Some protein surfaces ask for grease and some ask for charge. This one asks for both within a few residues. The target is a YugN family protein from Bacillaceae, and the site is a patch of strands where tryptophans sit beside an acid and an arginine, edged by loops carrying histidines, a tyrosine and a glutamate. A binder has to bury the aromatics without stranding the charges.

The binder here is a 63-residue minibinder that meets the site with two helices. Everything below, structures and outcomes alike, comes from computation; nothing has been measured in a lab.

Target sequence: MKIEGTNLEGKQLTLIDLDHVMEQLGFVRWAWDYKRATYDYKFEDHKSGHTFYLRVPAVCLKGEIQDEPNESVLELAEPYIGRHLHPHGFDYEFKFPSTILDNAKRKLDSLERQINHLVEA

Starting design, the first baseline: MSREERILEAYAEFAKEEIRRARRLSRESDDEDEREFLFDELEHYQSEYSYVREILKFLERNQ

Predicted complex (target, then binder):
């Protein structure tokens, strides 16, 4: 499920800054290659027993993504959320609880604020 | 180390090598459809590696 109404799409920053901000907010750099990466944030809903992942994709515009953070420049793409399917896979068409969606939007707002702070500094 | 742990360690190494292979091939590819396939493969083996590592961590704590 795409999460609309965020101001993250199109923001650009170095891999060093992105990895740092993402880590501070509890995201993990998940799948990556030299041209793109996905950052994941895990939500565990103990009431339903479901696990959800908030995913923020990024595309490398300059340089290359490496295991070690570097001066490559990445551009954020539109975030999305999925339900983790046991043992593997994701359901992006699930009817997500409003509390999970609200928490995801708040997390994305925090991310936007931290990125804006770095750009203005 | 038990036989089960050795099998899981071997699979974790295989998954890690598949991630590296997919990453290398994607870098060398000029075909966008191929790069998309390779990224899906990479994510698949990333999930496999993570899953197996969690199992190994559990087994080590319960020895």
């Amino acid at each position: 499920m795409k999460i609309e109404g965020t101001n993250l799409e199109g923001k650009q920053l170095t891999l060093i800054d992105l990895d740092h901000v993402m880590e501070q907010l509890g995201f993990v750099r998940w799948a990556w290659d030299y041209k793109r990466a996905t950052y994941d944030y895990k939500f565990e809903d103990h009431k339903s027993g479901h696990t959800f992942y908030l995913r923020v994709p990024a595309v490398c515009l300059k340089g290359e993504i490496q295991d070690e953070p570097n001066e490559s420049v990445l551009e954020l793409a539109e975030p999305y959320i999925g339900r983790h399917l046991h043992p593997h896979g994701f359901d992006y068409e699930f009817k997500f609880p409003s509390t999970i969606l609200d928490n995801a939007k708040r997390k994305l707002d925090s991310l936007e604020r931290q990125i804006n702070h770095l750009v203005e500094a | 180390m038990s036989r089960e742990e050795r099998i899981l360690e071997a699979y974790a190494e295989f998954a890690k090598e598949e991630i590296r292979r997919a990453r290398r091939l994607s870098r060398e590819s000029d075909d966008e459809d191929e790069r998309e396939f390779l990224f899906d493969e990479l994510e698949h083996y990333q999930s496999e590696y993570s899953y197996v590592r969690e199992i190994l961590k559990f087994l080590e704590r319960n020895q």

## Step 1: Leu42 and Tyr51

This step puts proline in place of Leu42 and phenylalanine in place of Tyr51, both on the binder's helix 2. Leu42 packs against the target's Ala31; Tyr51 has no lasting contact with the target.

The double replacement vs. the baseline: much weaker, by prediction. The baseline stays. The model no longer finds a trustworthy placement for either residue. Proline tends to break helices, which may be the problem.

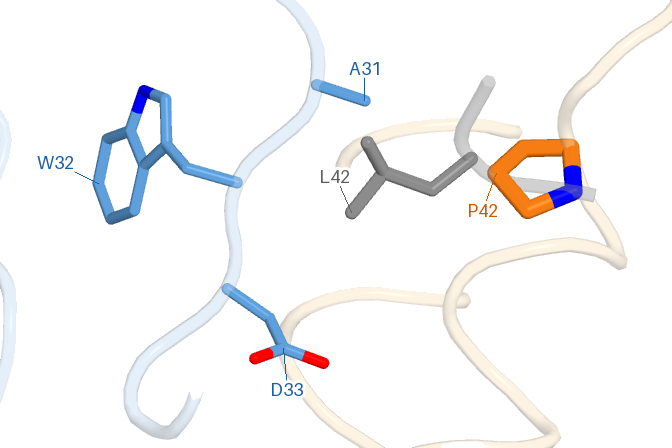
Proline in place of the binder's Leu42 (old side chain gray, new one orange), laid onto the earlier pose, with target Ala31, Trp32 and Asp33 in blue. Only one of the repeated predictions is pictured each time, with dashes for its possible hydrogen bonds; some don't hold up in repeat predictions, and the text doesn't count them.

## Step 2: Arg23, Arg27 and Ser50

Now leucine replaces Arg23, phenylalanine replaces Arg27, and aspartate replaces Ser50. On helix 1, Arg23 hydrogen-bonds to the backbone of the target's Trp32 and lies along Trp32, Asp33 and Tyr34. Arg27 packs against Tyr34 and forms a salt bridge with Glu64. Ser50, on helix 2, rests against Trp30.

What this trio does, basically, is sharply reduce predicted binding, so the baseline stays. No reliable pose remains. Two positive charges beside target acids are gone, a likely cost, though the three edits can't be separated here.

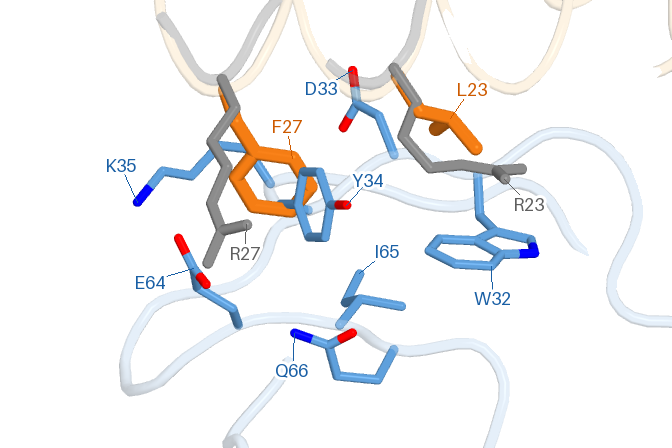
Leucine in place of Arg23 and phenylalanine in place of Arg27, laid onto the earlier pose, with target Trp32, Asp33, Tyr34, Lys35, Glu64, Ile65 and Gln66.

## Step 3: Phe39

Tyrosine takes the place of Phe39, alone. Phe39 is in helix 2, packed against the target's Ala31, Trp32, Asp33 and Arg36.

So here's the deal with the tyrosine variant: it is predicted to bind the target far worse, and the baseline stays. The modelled placement is lost. Tyrosine is nearly the same shape plus a hydroxyl, so the likely trouble is a polar group in a tightly packed spot.

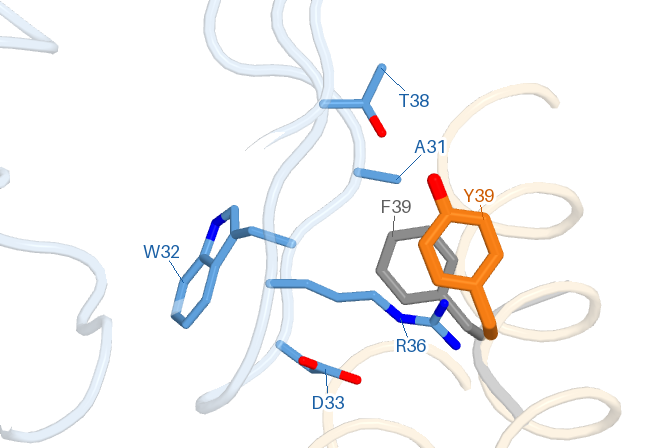
Tyrosine in place of Phe39, laid onto the earlier pose, with target Ala31, Trp32, Asp33, Arg36 and Thr38.

## Step 4: Arg23, Phe39 and Glu43

Leucine replaces Arg23, tyrosine replaces Phe39, and leucine replaces Glu43. Arg23 and Phe39 hold the contacts already described; Glu43, on helix 2, packs against the target's Ala31 and forms a salt bridge with Arg55.

The trio vs. the baseline: far weaker, as modelled. The baseline stays, and again no dependable pose appears. Tyrosine at 39 was enough to cause a large loss alone, so this step says little about the two leucines.

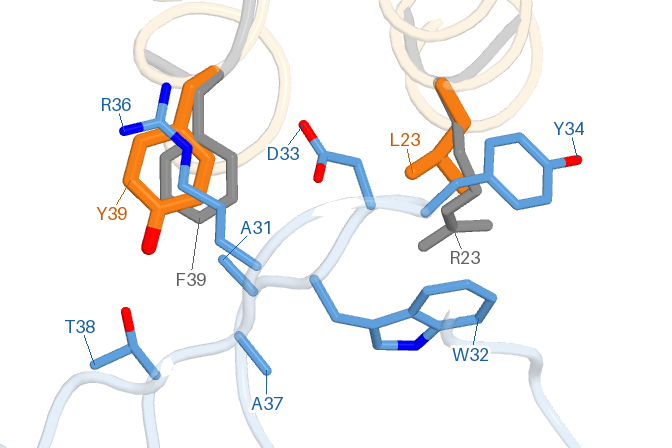
Leucine in place of Arg23 and tyrosine in place of Phe39, laid onto the earlier pose, with target Ala31, Trp32, Asp33, Tyr34, Arg36, Ala37 and Thr38.

## Step 5: Tyr51

Phenylalanine replaces Tyr51, this time alone. The tyrosine has no lasting contact with the target.

What this replacement does, basically, is leave predicted binding about as it was. The baseline is kept. Phenylalanine makes no steady contact either, so the lost hydroxyl probably had no job at the interface. That shifts suspicion for step 1 onto the proline.

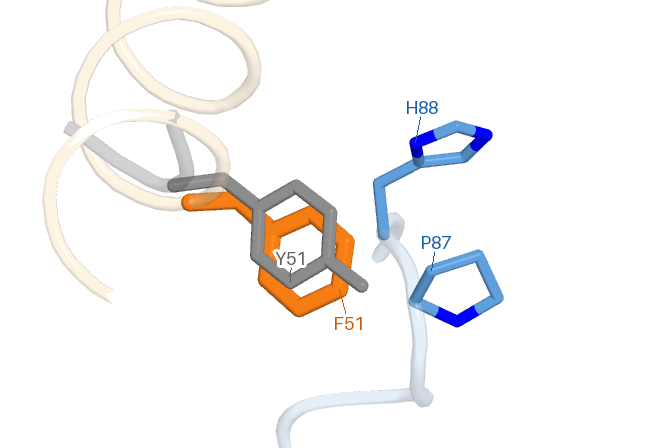
Phenylalanine in place of Tyr51, with target Pro87 and His88.

## Step 6: Arg35, Glu36 and Leu42

Three helix 2 residues change: phenylalanine for Arg35, leucine for Glu36, phenylalanine for Leu42. Arg35 hydrogen-bonds through its own backbone to the target's Arg36, Glu36 forms a salt bridge with that same arginine, and Leu42 packs against Ala31.

So here's the deal with the triple variant: it is predicted to bind far worse, and the baseline stays. The pose can't be trusted. Leucine cannot pair with Arg36's charge, one plausible cost among three changes that arrive together.

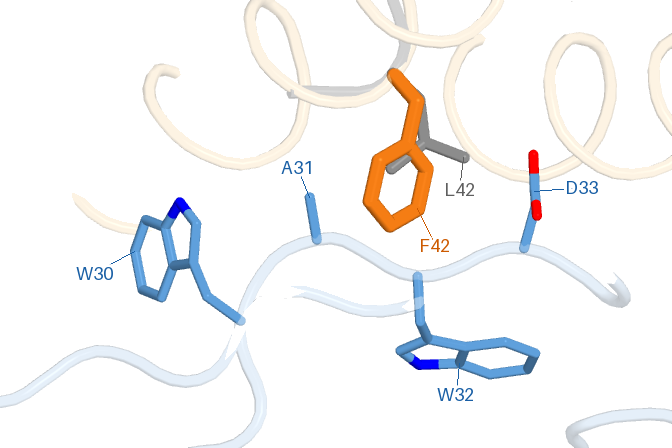
Phenylalanine in place of Leu42, laid onto the earlier pose, with target Trp30, Ala31, Trp32 and Asp33.

## Step 7: Arg23 and Glu43

Glutamine replaces Arg23 and lysine replaces Glu43. The arginine reaches the backbone of Trp32 and lies along Trp32, Asp33 and Tyr34; the glutamate packs against Ala31 and pairs with Arg55.

The pair vs. the baseline: weaker, according to the model. The baseline stays, with no reliable placement for either new side chain. Lysine would bring positive charge toward Arg55, a likely mismatch, but glutamine's share is unknown.

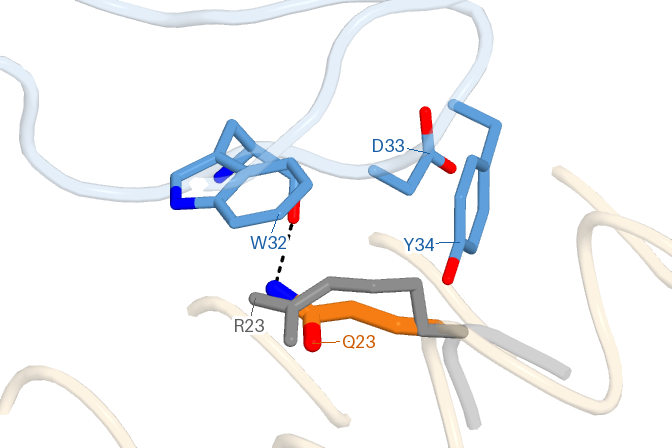
Glutamine in place of Arg23, with target Trp32, Asp33 and Tyr34.

## Step 8: Arg24 and Ser26

On helix 1, glutamate replaces Arg24 and alanine replaces Ser26. Arg24 has no lasting contact with the target, while Ser26 hydrogen-bonds to Asp33.

What this pair does, basically, is boost predicted binding, and it becomes the new baseline. Glu24 now hydrogen-bonds to the target's Tyr34 and packs against it, while Ala26 only grazes Asp33. The new polar contact at Tyr34 probably outweighs the one lost at Asp33, though the two edits were not tried apart.

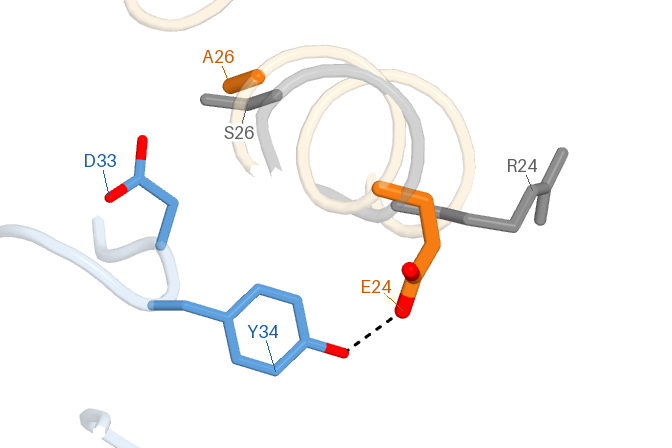
Glutamate in place of Arg24 and alanine in place of Ser26, with target Asp33 and Tyr34.

## Step 9: Leu42

Tyrosine replaces Leu42, which still packs against the target's Ala31.

So here's the deal with this variant: it is predicted to bind far worse. The baseline stays, and the modelled pose falls apart. A bulky ring with a polar hydroxyl is probably a poor swap for a compact greasy side chain here.

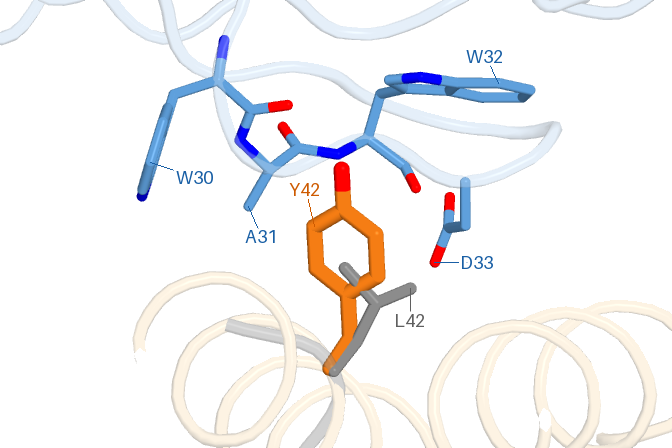
Tyrosine in place of Leu42, laid onto the earlier pose, with target Trp30, Ala31, Trp32 and Asp33.

## Step 10: Ala26 and Glu48

Lysine replaces Ala26, and histidine replaces Glu48. Ala26 just grazes Asp33; Glu48, on helix 2, hydrogen-bonds to the target's His88 and packs against it.

The pair vs. the baseline: far weaker in the predictions. The baseline stays, with no dependable pose to read. Histidine lacks glutamate's negative charge, which may matter beside His88, but the contacts don't show which edit did the damage.

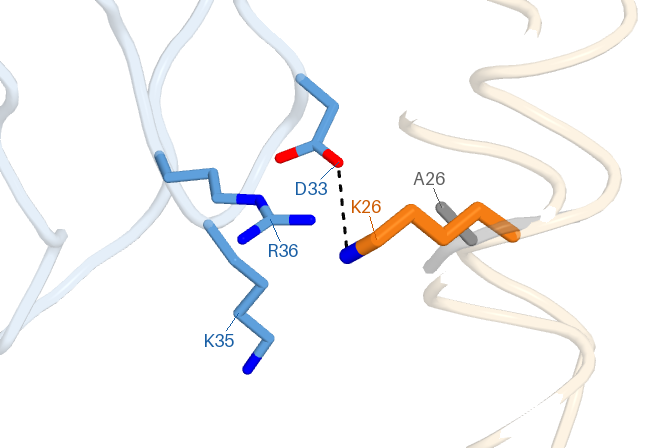
Lysine in place of Ala26, with target Asp33, Lys35 and Arg36.

## Step 11: Glu43

Glutamine replaces Glu43, alone. In this baseline the glutamate packs against Trp30 and Ala31 and pairs with Arg55, though it also sits near a like charge, the target's Asp40.

What glutamine does, basically, is reduce predicted binding, so the baseline stays. Gln43 keeps only the packing against Ala31, while the binder's Phe39 picks up contact with Thr38. Glutamine is uncharged, so losing the pairing with Arg55 likely costs more than easing away from Asp40 returns.

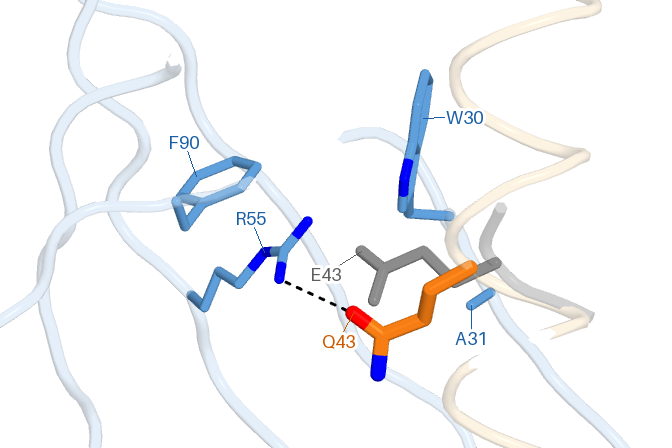
Glutamine in place of Glu43, with target Trp30, Ala31, Arg55 and Phe90.

## Step 12: Glu24, Glu36 and Leu42

Threonine replaces Glu24, phenylalanine replaces Glu36, and phenylalanine replaces Leu42. These residues respectively hold Tyr34, pair with the target's Arg36, and pack against Ala31.

So here's the deal with the triple variant: it is predicted to bind much worse, and the baseline stays. No trustworthy pose survives. Phenylalanine cannot answer Arg36's charge, a probable contributor, but nothing here isolates it.

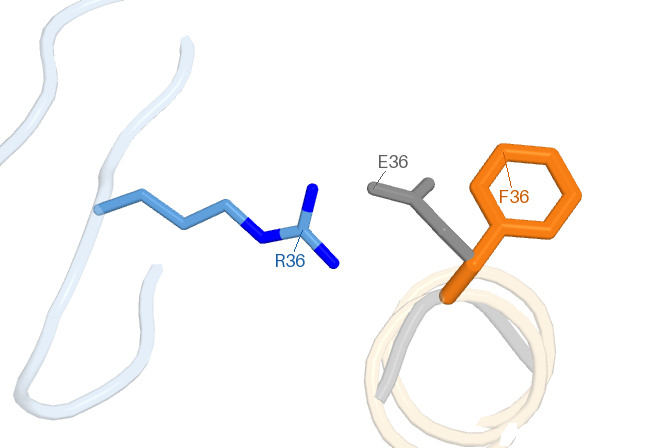
Phenylalanine in place of Glu36, laid onto the earlier pose, with target Arg36.

## Step 13: Leu42, His44 and Ser47

Isoleucine replaces Leu42, tyrosine replaces His44, and aspartate replaces Ser47, all on helix 2. Leu42 packs against Ala31, His44 packs against the target's His88, and Ser47 makes only glancing contact with Trp30 and His88.

The trio vs. the baseline: stronger, by prediction, and it becomes the new baseline. Ile42 and Tyr44 keep their predecessors' partners, while Asp47 gains a hydrogen bond to Trp30. That added polar contact is the clearest change, but the credit belongs to the group.

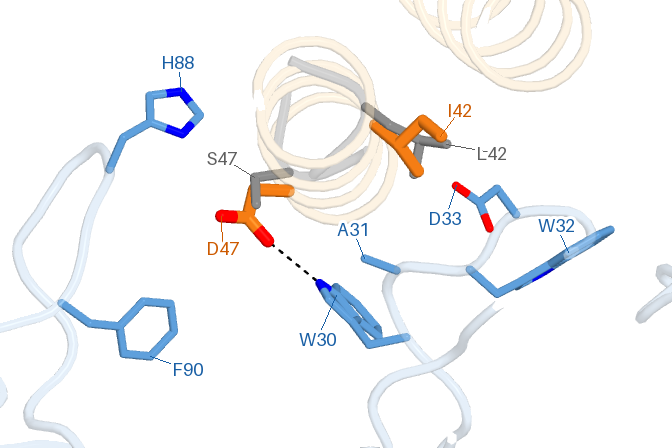
Isoleucine in place of Leu42 and aspartate in place of Ser47, with target Trp30, Ala31, Trp32, Asp33, His88 and Phe90.

## Step 14: Arg23, Glu43 and Tyr51

Aspartate replaces Arg23, tryptophan replaces Glu43, and glutamine replaces Tyr51. Arg23 keeps its contacts with Trp32, Asp33 and Tyr34, Glu43 packs against Ala31 and pairs with Arg55, and Tyr51 just brushes His86.

What this trio does, basically, is cut predicted binding heavily. The baseline stays, and the pose is lost. Aspartate at 23 would set negative charge near the target's Asp33, a likely clash, though the edits came together.

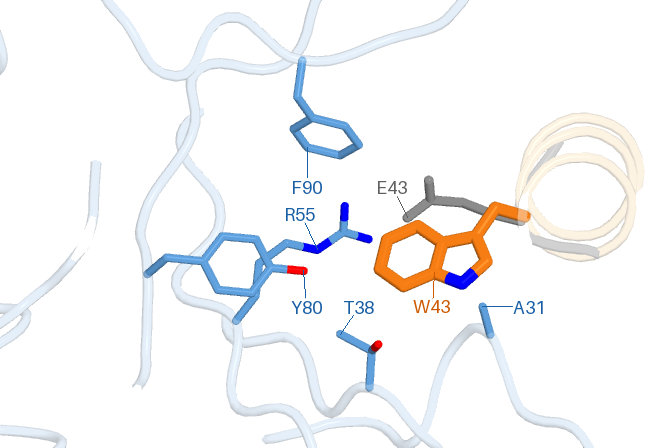
Tryptophan in place of Glu43, laid onto the earlier pose, with target Ala31, Thr38, Arg55, Tyr80 and Phe90.

## Step 15: Ser50

Aspartate replaces Ser50, alone. The serine packs against Trp30.

So here's the deal with the aspartate variant: it is predicted to bind the target better, and it becomes the new baseline. Asp50 hydrogen-bonds to Trp30. Nearby, Glu43 moves its packing from Ala31 to Trp30 and gives up Arg55, Gln46 adds Ala31, and Asp47 trades its hydrogen bond to Trp30 for one to His84. Aspartate's stronger polarity probably suits this spot.

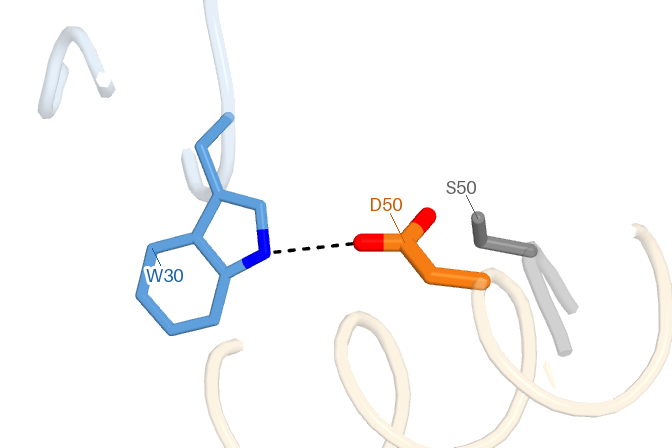
Aspartate in place of Ser50, with target Trp30.

## Step 16: Phe14, Arg27 and Asp47

Glycine replaces Phe14, lysine replaces Arg27, and glycine replaces Asp47. Phe14 has no lasting target contact. Arg27 packs against Tyr34 and pairs with Glu64. Asp47 hydrogen-bonds to His84, His88 and the backbone of Gly89, and packs against His88 and Phe90.

The trio vs. the baseline: far weaker, as predicted by the model, so the baseline stays. Lys27 keeps both of its predecessor's contacts, but Gly47 merely skims Trp30. Glu43 regains Arg55, and Gln46 loses Ala31. With no side chain, glycine can't replace Asp47's contacts, the most visible loss, though Gly14 may also contribute.

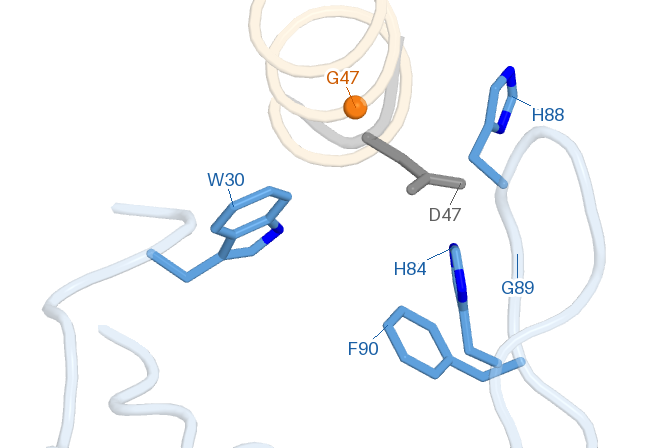
Glycine in place of Asp47, with target Trp30, His84, His88, Gly89 and Phe90.

## Where the design ends up

The overall best is the design from step 15, predicted to bind far better than the start, with a confidently modelled interface. It differs from the start at Glu24, Ala26, Ile42, Tyr44, Asp47 and Asp50.

Final design: MSREERILEAYAEFAKEEIRRARELARESDDEDEREFLFDEIEYYQDEYDYVREILKFLERNQ

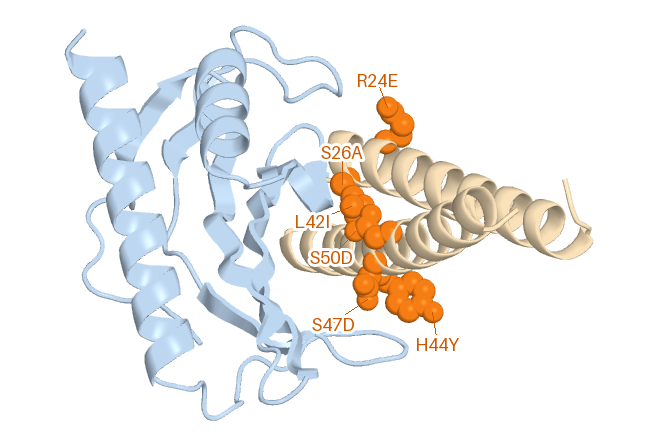
The whole final complex, target pale blue and binder pale orange, with the side chains that differ from the start as orange spheres.

## What this target wants from a binder

The predictions favor a greasy core with charges around it. Position 39 wants phenylalanine against Ala31, Trp32, Asp33 and Arg36; tyrosine alone was costly. Position 42 wants a compact aliphatic residue against Ala31. Leucine and isoleucine both fit, while proline, tyrosine and phenylalanine appear only in losing variants, tyrosine on its own.

Around that core, the predictions favor keeping arginine at 23 and a positive charge at 27, near the target's Asp33 and Glu64. Every change at 23 came with a loss, but never alone. Lysine at 27 held arginine's contacts, even though its group lost. Glutamate at 36, facing Arg36, and at 48, facing His88, also looks worth keeping, again on grouped evidence.

Acids do well elsewhere too. Aspartate at 50 helped alone, and glutamate at 43 beat glutamine directly, although its bridge to Arg55 is absent from the final model. Glutamate at 24 and aspartate at 47 arrived in winning groups and make clear contacts with Tyr34 and with the histidine loop. Tyrosine at 44 is compatible with His88, but its own contribution is unknown. Position 51 tolerates phenylalanine.

What to avoid, on these predictions, is extra bulk at 42, a hydroxyl at 39, and trading away the charged residues that face charged partners.